# Antibody design against ribosomal protein mL53

The target is large ribosomal subunit protein mL53 from Schizosaccharomyces pombe.

Target sequence: MIFGYINKLSILNVNPFSKASQSAKLLLAVASKETSNSLYGLNLITSLASKDTNSKPSVEVVYKDGKKLTVDPTKMNIGRLTELIDDYSKTLKFKEMMQK

Starting antibody Fv, numbered sequentially along each chain: VH: QVQLVQSGAEVKKPGASVKVSCKAFGYTFDNSLIHWVRQAPGQGLEWVGWILPILGIANYAQKFQGRVTMTRDTSISTAYMELSRLRSDDTAVYYCARSHFLDPTRFIWGQGTMVTVSS VL: DIQMTQSPSSVSASVGDRVTIACRASESINDYLNWYQQRPGKAPQLLIYAVDNLESGVPSRFSGSGSGTDFTLTINSLQPEDFATYYCQQLPYLTVTFGGGTKLEIK

Co-folded model of the target and the binder:
Amino acid sequence: MIFGYINKLSILNVNPFSKASQSAKLLLAVASKETSNSLYGLNLITSLASKDTNSKPSVEVVYKDGKKLTVDPTKMNIGRLTELIDDYSKTLKFKEMMQK
Amino acid sequence: QVQLVQSGAEVKKPGASVKVSCKAFGYTFDNSLIHWVRQAPGQGLEWVGWILPILGIANYAQKFQGRVTMTRDTSISTAYMELSRLRSDDTAVYYCARSHFLDPTRFIWGQGTMVTVSS
Amino acid sequence: DIQMTQSPSSVSASVGDRVTIACRASESINDYLNWYQQRPGKAPQLLIYAVDNLESGVPSRFSGSGSGTDFTLTINSLQPEDFATYYCQQLPYLTVTFGGGTKLEIK
């Protein structure tokens, strides 16, 4: 997964006991490990689900150029979620390479 | 296999606090969900709460809200449970238990820590 | 809140007997229903997870069944080491709930 072009990653309303949160939980594990081992300055934000609001998991990405992506992680596995997030990072990587 | 080793028995007076530790061996602490469960003498199992070590976020049973604090130190793979304003009915064995964060249904238990609250 | 009712609260049985323990949830949540064995002075040990899956190293005389709100643990051909207390557990929402326990005693 490409983190170098992401400014903020928000993984919201995670329920550890829910299979519907599985891709969000996997993304959180990968991203948390990256922030502890990386110089990218990724701003990782997360929250637990709330019983009172019956909140749904959400993944929100703010890229370094300001583009925003909001994804429903319950609708896809981690592979598809990663591809979706990486698609725009690859565009930014290509643009950076062309300027050098 | 994950092994959980807890701190030793504690004797406390009413009104004091106790902090029990739970050190994980053998596997990655960061992919865990750490539960605390207590059992008063001759009684059943009572869930106190859990902590998610990867984030340091905890969820407590309503009965313990305001008296319990769960923390962790990921550098030494250790979780902590602190219970304040102790009463005699807090006398129990306190267990930590680990489940995998991605598959949270299967608990591995520590050996238990006896906490005795008496005047 | 989910409440777990175990029955019976105790049972006396002989070696070789078949024993069935019931666990009833106050509402249907999911199939995250586990069974634990606890011997005196020891931590609980997982026997069965997700209703009917035997934990590694657990003898095949143990089995679980059920769905919705009604679940059972069955021990076929009771052995001396099976005299213990048994708990059901469910993981509703963000919380954990245990049944009150069933003490299995030698007759």
């Amino acid at each position: 997964m490409i983190f170098g072009y992401i400014n903020k990653l928000s993984i919201l309303n995670v329920n550890p006991f829910s299979k519907a949160s599985q891709s969000a939980k996997l993304l959180l594990a990968v991203a948390s490990k990256e922030t502890s081992n990386s110089l990218y300055g990724l701003n990782l934000i997360t929250s637990l689900a709330s019983k009172d609001t019956n909140s749904k998991p959400s993944v929100e990405v703010v890229y370094k150029d300001g583009k925003k992506l909001t994804v429903d992680p319950t609708k896809m596995n981690i592979g598809r979620l990663t591809e979706l997030i990486d698609d725009y990072s690859k565009t930014l990587k290509f643009k950076e390479m062309m300027q050098k | 296999q994950v092994q959980l080793v807890q701190s030793g028995a504690e004797v406390k007076k009413p009104g004091a606090s106790v902090k029990v530790s739970c050190k994980a061996f053998g596997y990655t602490f960061d992919n865990s969900l750490i539960h605390w469960v207590r059992q008063a003498p001759g009684q059943g199992l009572e869930w106190v709460g859990w902590i998610l070590p990867i984030l340091g976020i905890a969820n407590y049973a309503q009965k313990f809200q305001g008296r319990v604090t769960m923390t962790r130190d990921t550098s030494i793979s250790t979780a902590y449970m602190e219970l304040s304003r102790l009463r005699s009915d807090d006398t129990a064995v306190y267990y930590c238990a680990r489940s995998h964060f991605l598959d949270p249904t299967r608990f591995i238990w520590g050996q238990g820590t006896m906490v005795t609250v008496s005047s | 809140d989910i409440q777990m009712t175990q029955s019976p609260s105790s049972v006396s049985a002989s070696v070789g007997d078949r024993v069935t323990i019931a666990c009833r949830a106050s509402e249907s949540i999911n199939d995250y229903l586990n069974w634990y064995q606890q011997r005196p002075g020891k931590a609980p040990q997982l026997l069965i997870y997700a209703v009917d899956n035997l934990e590694s190293g657990v003898p095949s005389r143990f089995s679980g069944s059920g769905s919705g709100t009604d679940f059972t643990l069955t021990i076929n051909s009771l052995q001396p080491e099976d005299f213990a207390t048994y708990y059901c557990q469910q993981l509703p929402y963000l919380t954990v709930t245990f049944g009150g326990g069933t003490k299995l005693e030698i007759k």

All structures and outcomes here are a model's predictions, plausible but untested by experiment.

## Mutant 1

What does VH W50F/F101D do? Trp50 lies against target Pro16, Phe17 and Leu48, while Phe101 meets target Lys25 through packing and a backbone hydrogen bond.

The pair is predicted to be damaging. Its binding geometry is uncertain, but shrinking one aromatic side chain and replacing another with a charge probably sacrifices nonpolar contact.

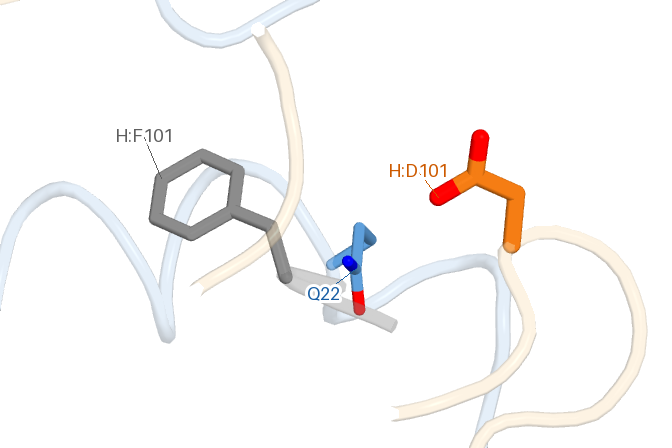
VH F101D near target Gln22, with the old side chain gray, the new one orange and the target blue. Here and below, any dashes link polar atoms that lie close in one sampled model; only those that persist from model to model count as bonds in the text.

## Mutant 2

How does VL Y93S/L94E fare? In this CDR-L3 stretch, Tyr93 rests on target Lys51 and Leu94 on target Asn15.

The prediction is that it is damaging. No reliable pose emerges, so contacts cannot show which change is responsible.

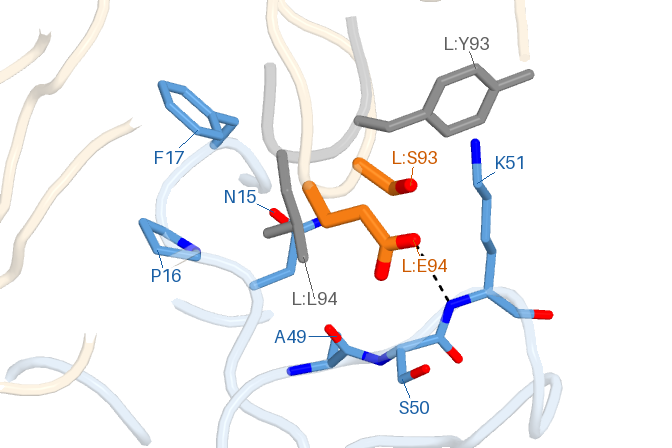
VL Y93S/L94E beside target Asn15 to Phe17 and Ala49 to Lys51.

## Mutant 3

What follows from VH I57E with VL Y93N? Ile57 touches target Leu48, and Tyr93 touches target Lys51.

These changes are predicted to be tolerated, with no clear gain, so the starting design stays. The new contacts are uncertain, but the result suggests that neither original side chain is indispensable.

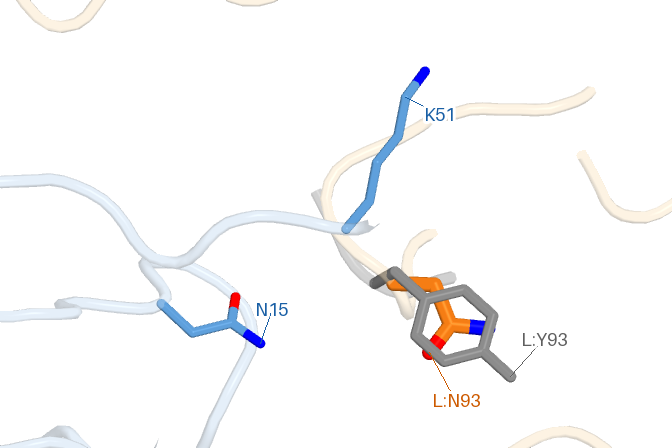
VL Y93N with target Asn15 and Lys51.

## Mutant 4

And if the same neighbours of target Leu48 and Lys51 undergo VH I57F and VL Y93D?

This combination is expected to be damaging. Without a dependable structure, the effects of the bulkier ring and the added charge cannot be separated.

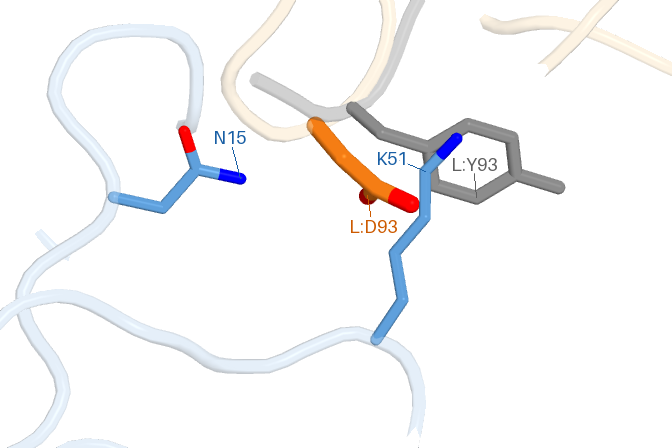
VL Y93D with target Asn15 and Lys51.

## Mutant 5

What happens with VH L33F and VL L94D? VH Leu33 sits against target Phe17, and VL Leu94 against target Asn15.

The mutant is predicted to be advantageous and becomes the best design so far. VH Phe33 covers both target Pro16 and Phe17, while VL Asp94 meets target Pro16 and Ser50. Elsewhere, VL Glu27 gains a salt bridge to target Lys51 and VL Tyr32 reaches target Phe17, although VH His35 and Ile57 lose contacts. Broader packing around target Pro16 and Phe17 may explain the gain, since aromatic rings suit proline, but neither change is isolated.

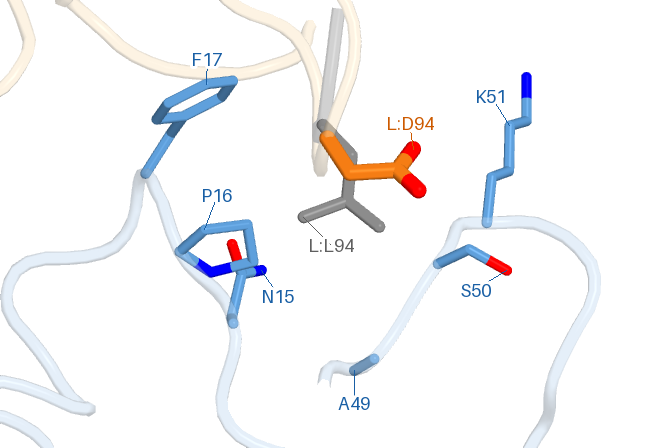
VL L94D among target residues including Asn15, Pro16 and Ser50.

## Mutant 6

How does the updated design respond to VL Y93S/T95P? Tyr93 leans on target Lys51, and Thr95 only grazes target Phe17.

The changes are predicted to be damaging. Proline may constrain the loop unfavorably, though the modelled complex is too uncertain to tell.

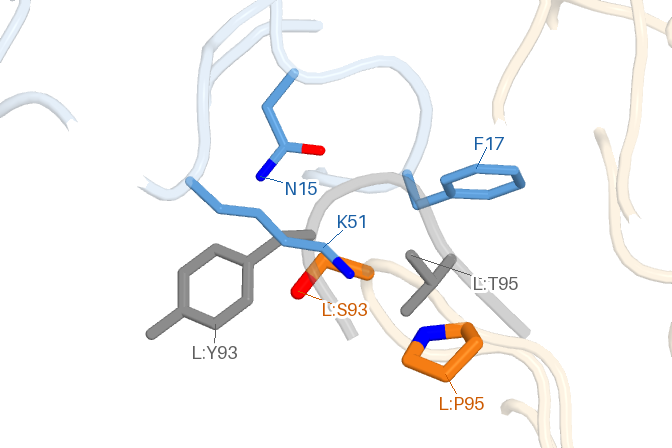
VL Y93S/T95P near target Asn15, Phe17 and Lys51.

## Mutant 7

What about VH F101W/L102E in CDR-H3? Phe101 contacts target Lys25 and Leu28, and Leu102 contacts target Lys25 and Leu26. They also make backbone hydrogen bonds to target Lys25 and Gln22, respectively.

A damaging effect is predicted, with no trustworthy pose. Tryptophan might crowd the target helix, or glutamate might suit its leucines poorly.

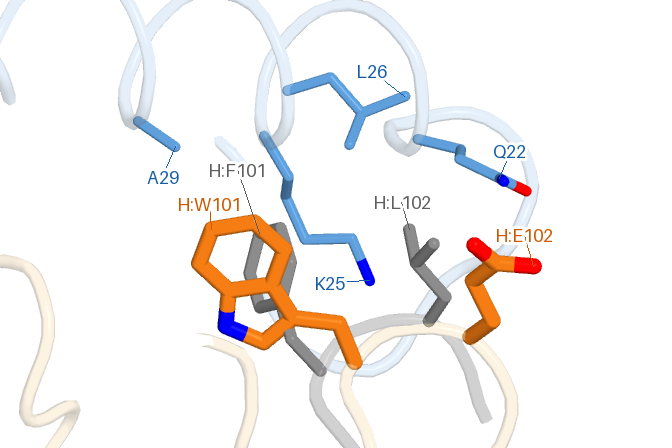
VH F101W/L102E beside target Gln22, Lys25, Leu26 and Ala29.

## Mutant 8

What comes of VH L102I with VL D94H? Leu102 lies along target Lys25 and Leu26 and hydrogen-bonds to target Gln22; Asp94 adjoins target Pro16 and Ser50.

The pair is predicted to be tolerated but brings no advance and is not kept. Ile102 retains the packing, with its backbone bond now to target Lys25. His94 touches target Pro16 and hydrogen-bonds to the backbone of target Ala49. Largely preserved packing probably explains the similar result.

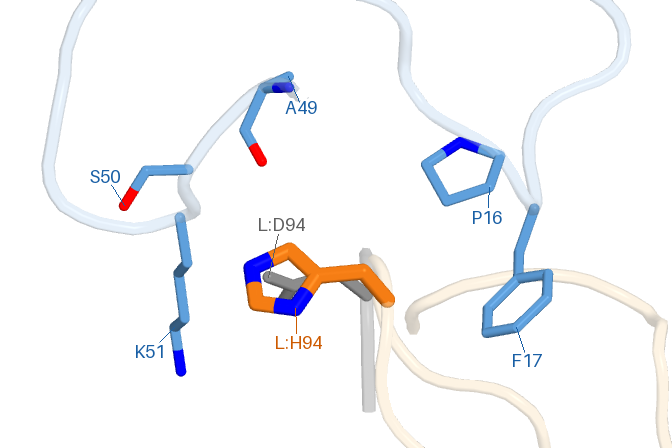
VL D94H near target Pro16, Ala49 and Ser50.

## Mutant 9

Where does VH P104I with VL L91W lead? Pro104 and Leu91 both press against target Phe17.

It is predicted to be severely damaging. The new arrangement is unresolved, but two larger side chains may leave too little room for the target's ring.

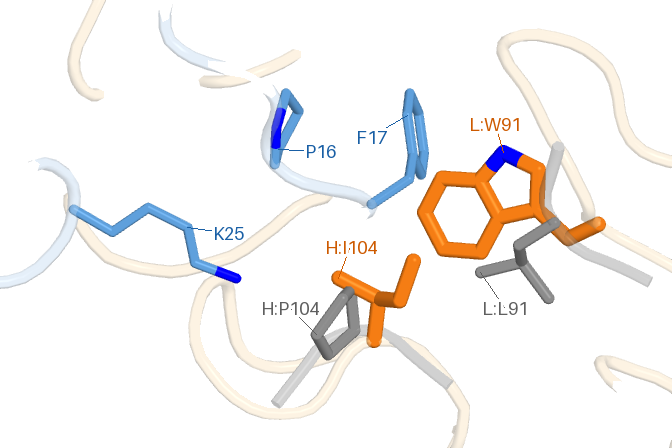
VH P104I and VL L91W with target Pro16, Phe17 and Lys25.

## Mutant 10

What is the effect of VL P92S/Y93D? Pro92 has no consistent target contact, and Tyr93 lies against target Lys51.

This pair is predicted to be advantageous and is carried forward. Ser92 just brushes target Phe17, while Asp93 hydrogen-bonds to target Asn15 and forms a backbone-to-backbone bond with target Phe17. Among other gains, VL Asp31 forms a salt bridge with target Lys19. Removing proline may let the loop settle into these bonds. Y93D also appears in the damaging fourth mutant, so any benefit seems to depend on the accompanying changes.

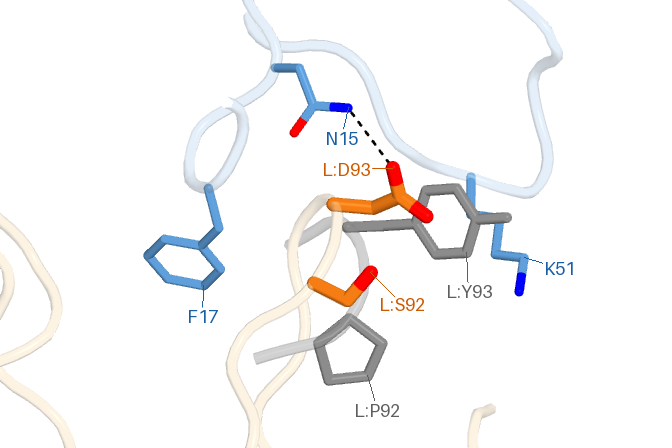
VL P92S/Y93D beside target Asn15, Phe17 and Lys51.

## Mutant 11

How do VH F33L and VL L91Q perform together? Phe33 spans target Pro16 and Phe17, and Leu91 also touches that phenylalanine.

They are expected to be highly damaging. No pose is convincing, but undoing the aromatic change while adding polar glutamine plausibly erodes the nonpolar surroundings of target Phe17.

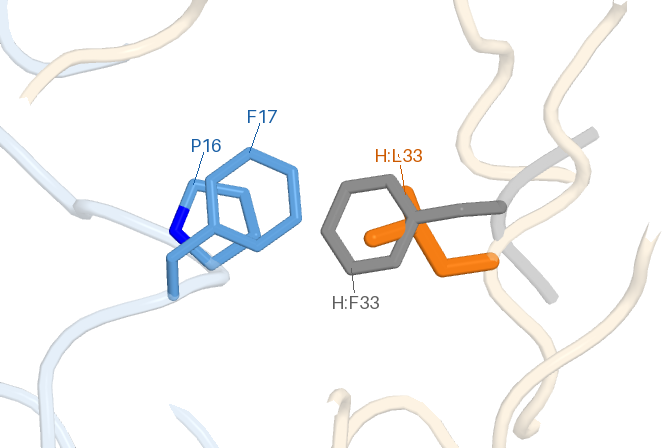
VH F33L with target Pro16 and Phe17.

## Mutant 12

What if VH W50E accompanies VL D94Y? Trp50 covers target Pro16, Phe17 and Leu48, and Asp94 meets target Pro16 and Ser50.

The predicted result is very damaging. The structure is uncertain and tyrosine may contribute, but replacing a broad ring with a charge beside nonpolar residues is a likely cost.

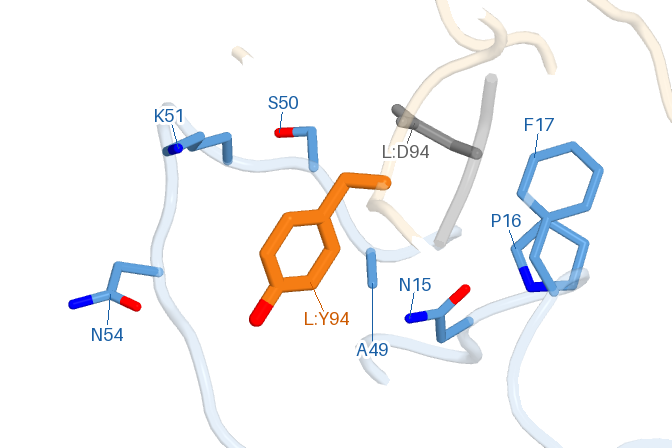
VL D94Y near target Pro16, Phe17, Ser50 and Asn54.

## Mutant 13

What does VL D31W/T95V bring? Asp31 forms a salt bridge with target Lys19, while Thr95 skims target Phe17.

It is predicted to be damaging. Trp31 rests against target Lys19 without pairing its charge, and Val95 remains marginal. VL Tyr32, VH Leu55 and VH Phe101 lose contact with target Lys19, Leu48 and Leu28, respectively. The missing salt bridge and looser packing probably both matter.

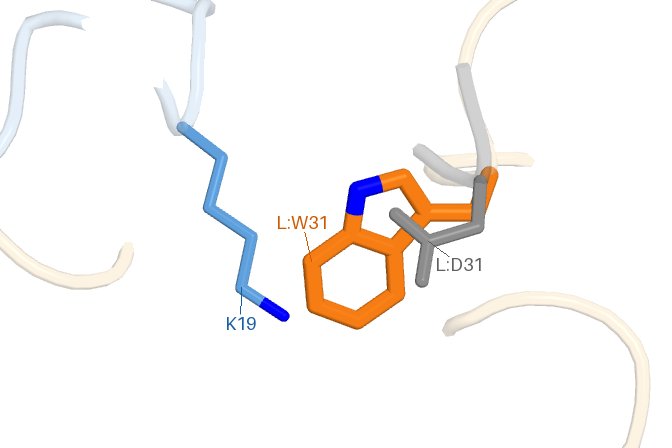
VL D31W beside target Lys19.

## Mutant 14

How does VH L55I with VL D94V compare? Leu55 touches target Leu48, and Asp94 touches target Pro16 and Ser50.

Against the best design so far, it is predicted to be damaging. Ile55 shifts to target Leu28 and Thr46, and Val94 contacts target Asn15, Pro16 and Ala49. However, VL Asp93 loses its hydrogen bonds to target Asn15 and Phe17, which may outweigh the added packing.

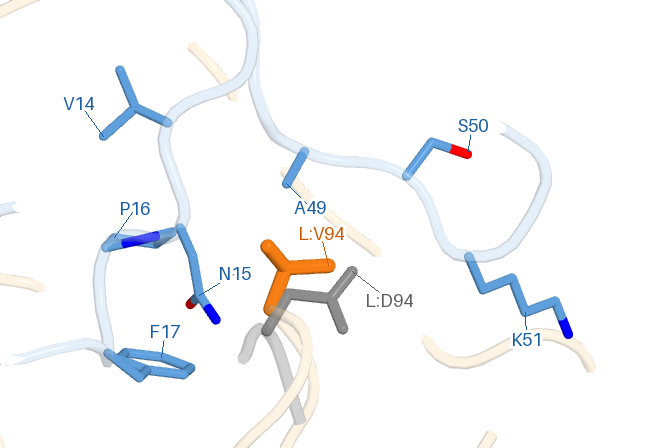
VL D94V near target Asn15, Pro16, Ala49 and Ser50.

## Mutant 15

What results from VL L33F/T95L? VL Leu33 makes no lasting target contact, and Thr95 scarcely reaches target Phe17.

The pair is predicted to be slightly advantageous and is kept. VL Phe33 likewise lacks a steady contact, while Leu95 lies against target Lys51. Leucine may suit the lysine's hydrocarbon stem, though an indirect effect of VL Phe33 is possible.

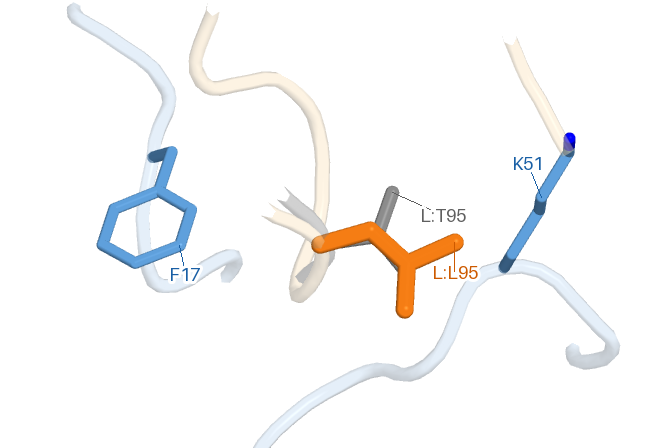
VL T95L with target Phe17 and Lys51.

## What does this target want from a binder?

The best design overall combines VH L33F with VL L33F/P92S/Y93D/L94D/T95L: VH: QVQLVQSGAEVKKPGASVKVSCKAFGYTFDNSFIHWVRQAPGQGLEWVGWILPILGIANYAQKFQGRVTMTRDTSISTAYMELSRLRSDDTAVYYCARSHFLDPTRFIWGQGTMVTVSS VL: DIQMTQSPSSVSASVGDRVTIACRASESINDYFNWYQQRPGKAPQLLIYAVDNLESGVPSRFSGSGSGTDFTLTINSLQPEDFATYYCQQLSDDLVTFGGGTKLEIK

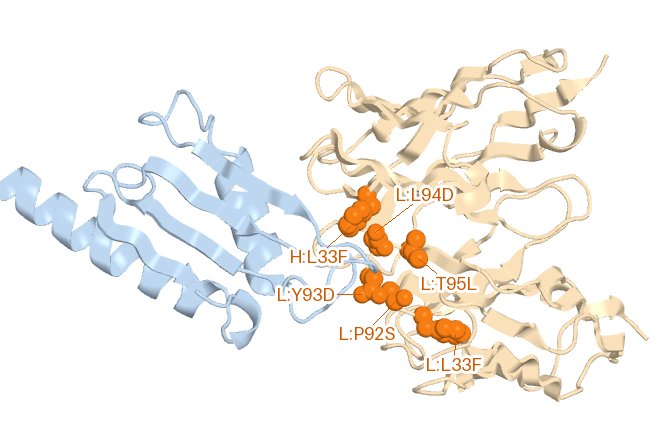
The final complex, with the target pale blue, the binder pale orange and changed side chains as orange spheres.

This design is predicted to be far better than the start, with moderate confidence in its interface.

The predictions favor a nonpolar enclosure for target Pro16 and Phe17: aromatic VH Phe33, VH Trp50 and VL Tyr32, alongside smaller VH Pro104, VL Leu91 and VL Val96. Hydrophobic VH Phe101 and Leu102 follow the target helix around Lys25 and add backbone hydrogen bonds, while VH Leu55 covers target Leu28, Thr46 and Leu48.

Around that core, they favor aspartates: VL Asp31 to pair with target Lys19, VL Asp93 to hydrogen-bond with target Asn15 and Phe17, and VL Asp94 beside target Pro16, where histidine also appears tolerable. Target Lys51 takes packing from VL Leu95 and a salt bridge from VL Asp1.

Although paired changes leave individual causes uncertain, the predictions argue against crowding target Phe17, putting polar or charged side chains into its enclosure, or trading the surrounding hydrogen bonds and salt bridges for nonpolar bulk.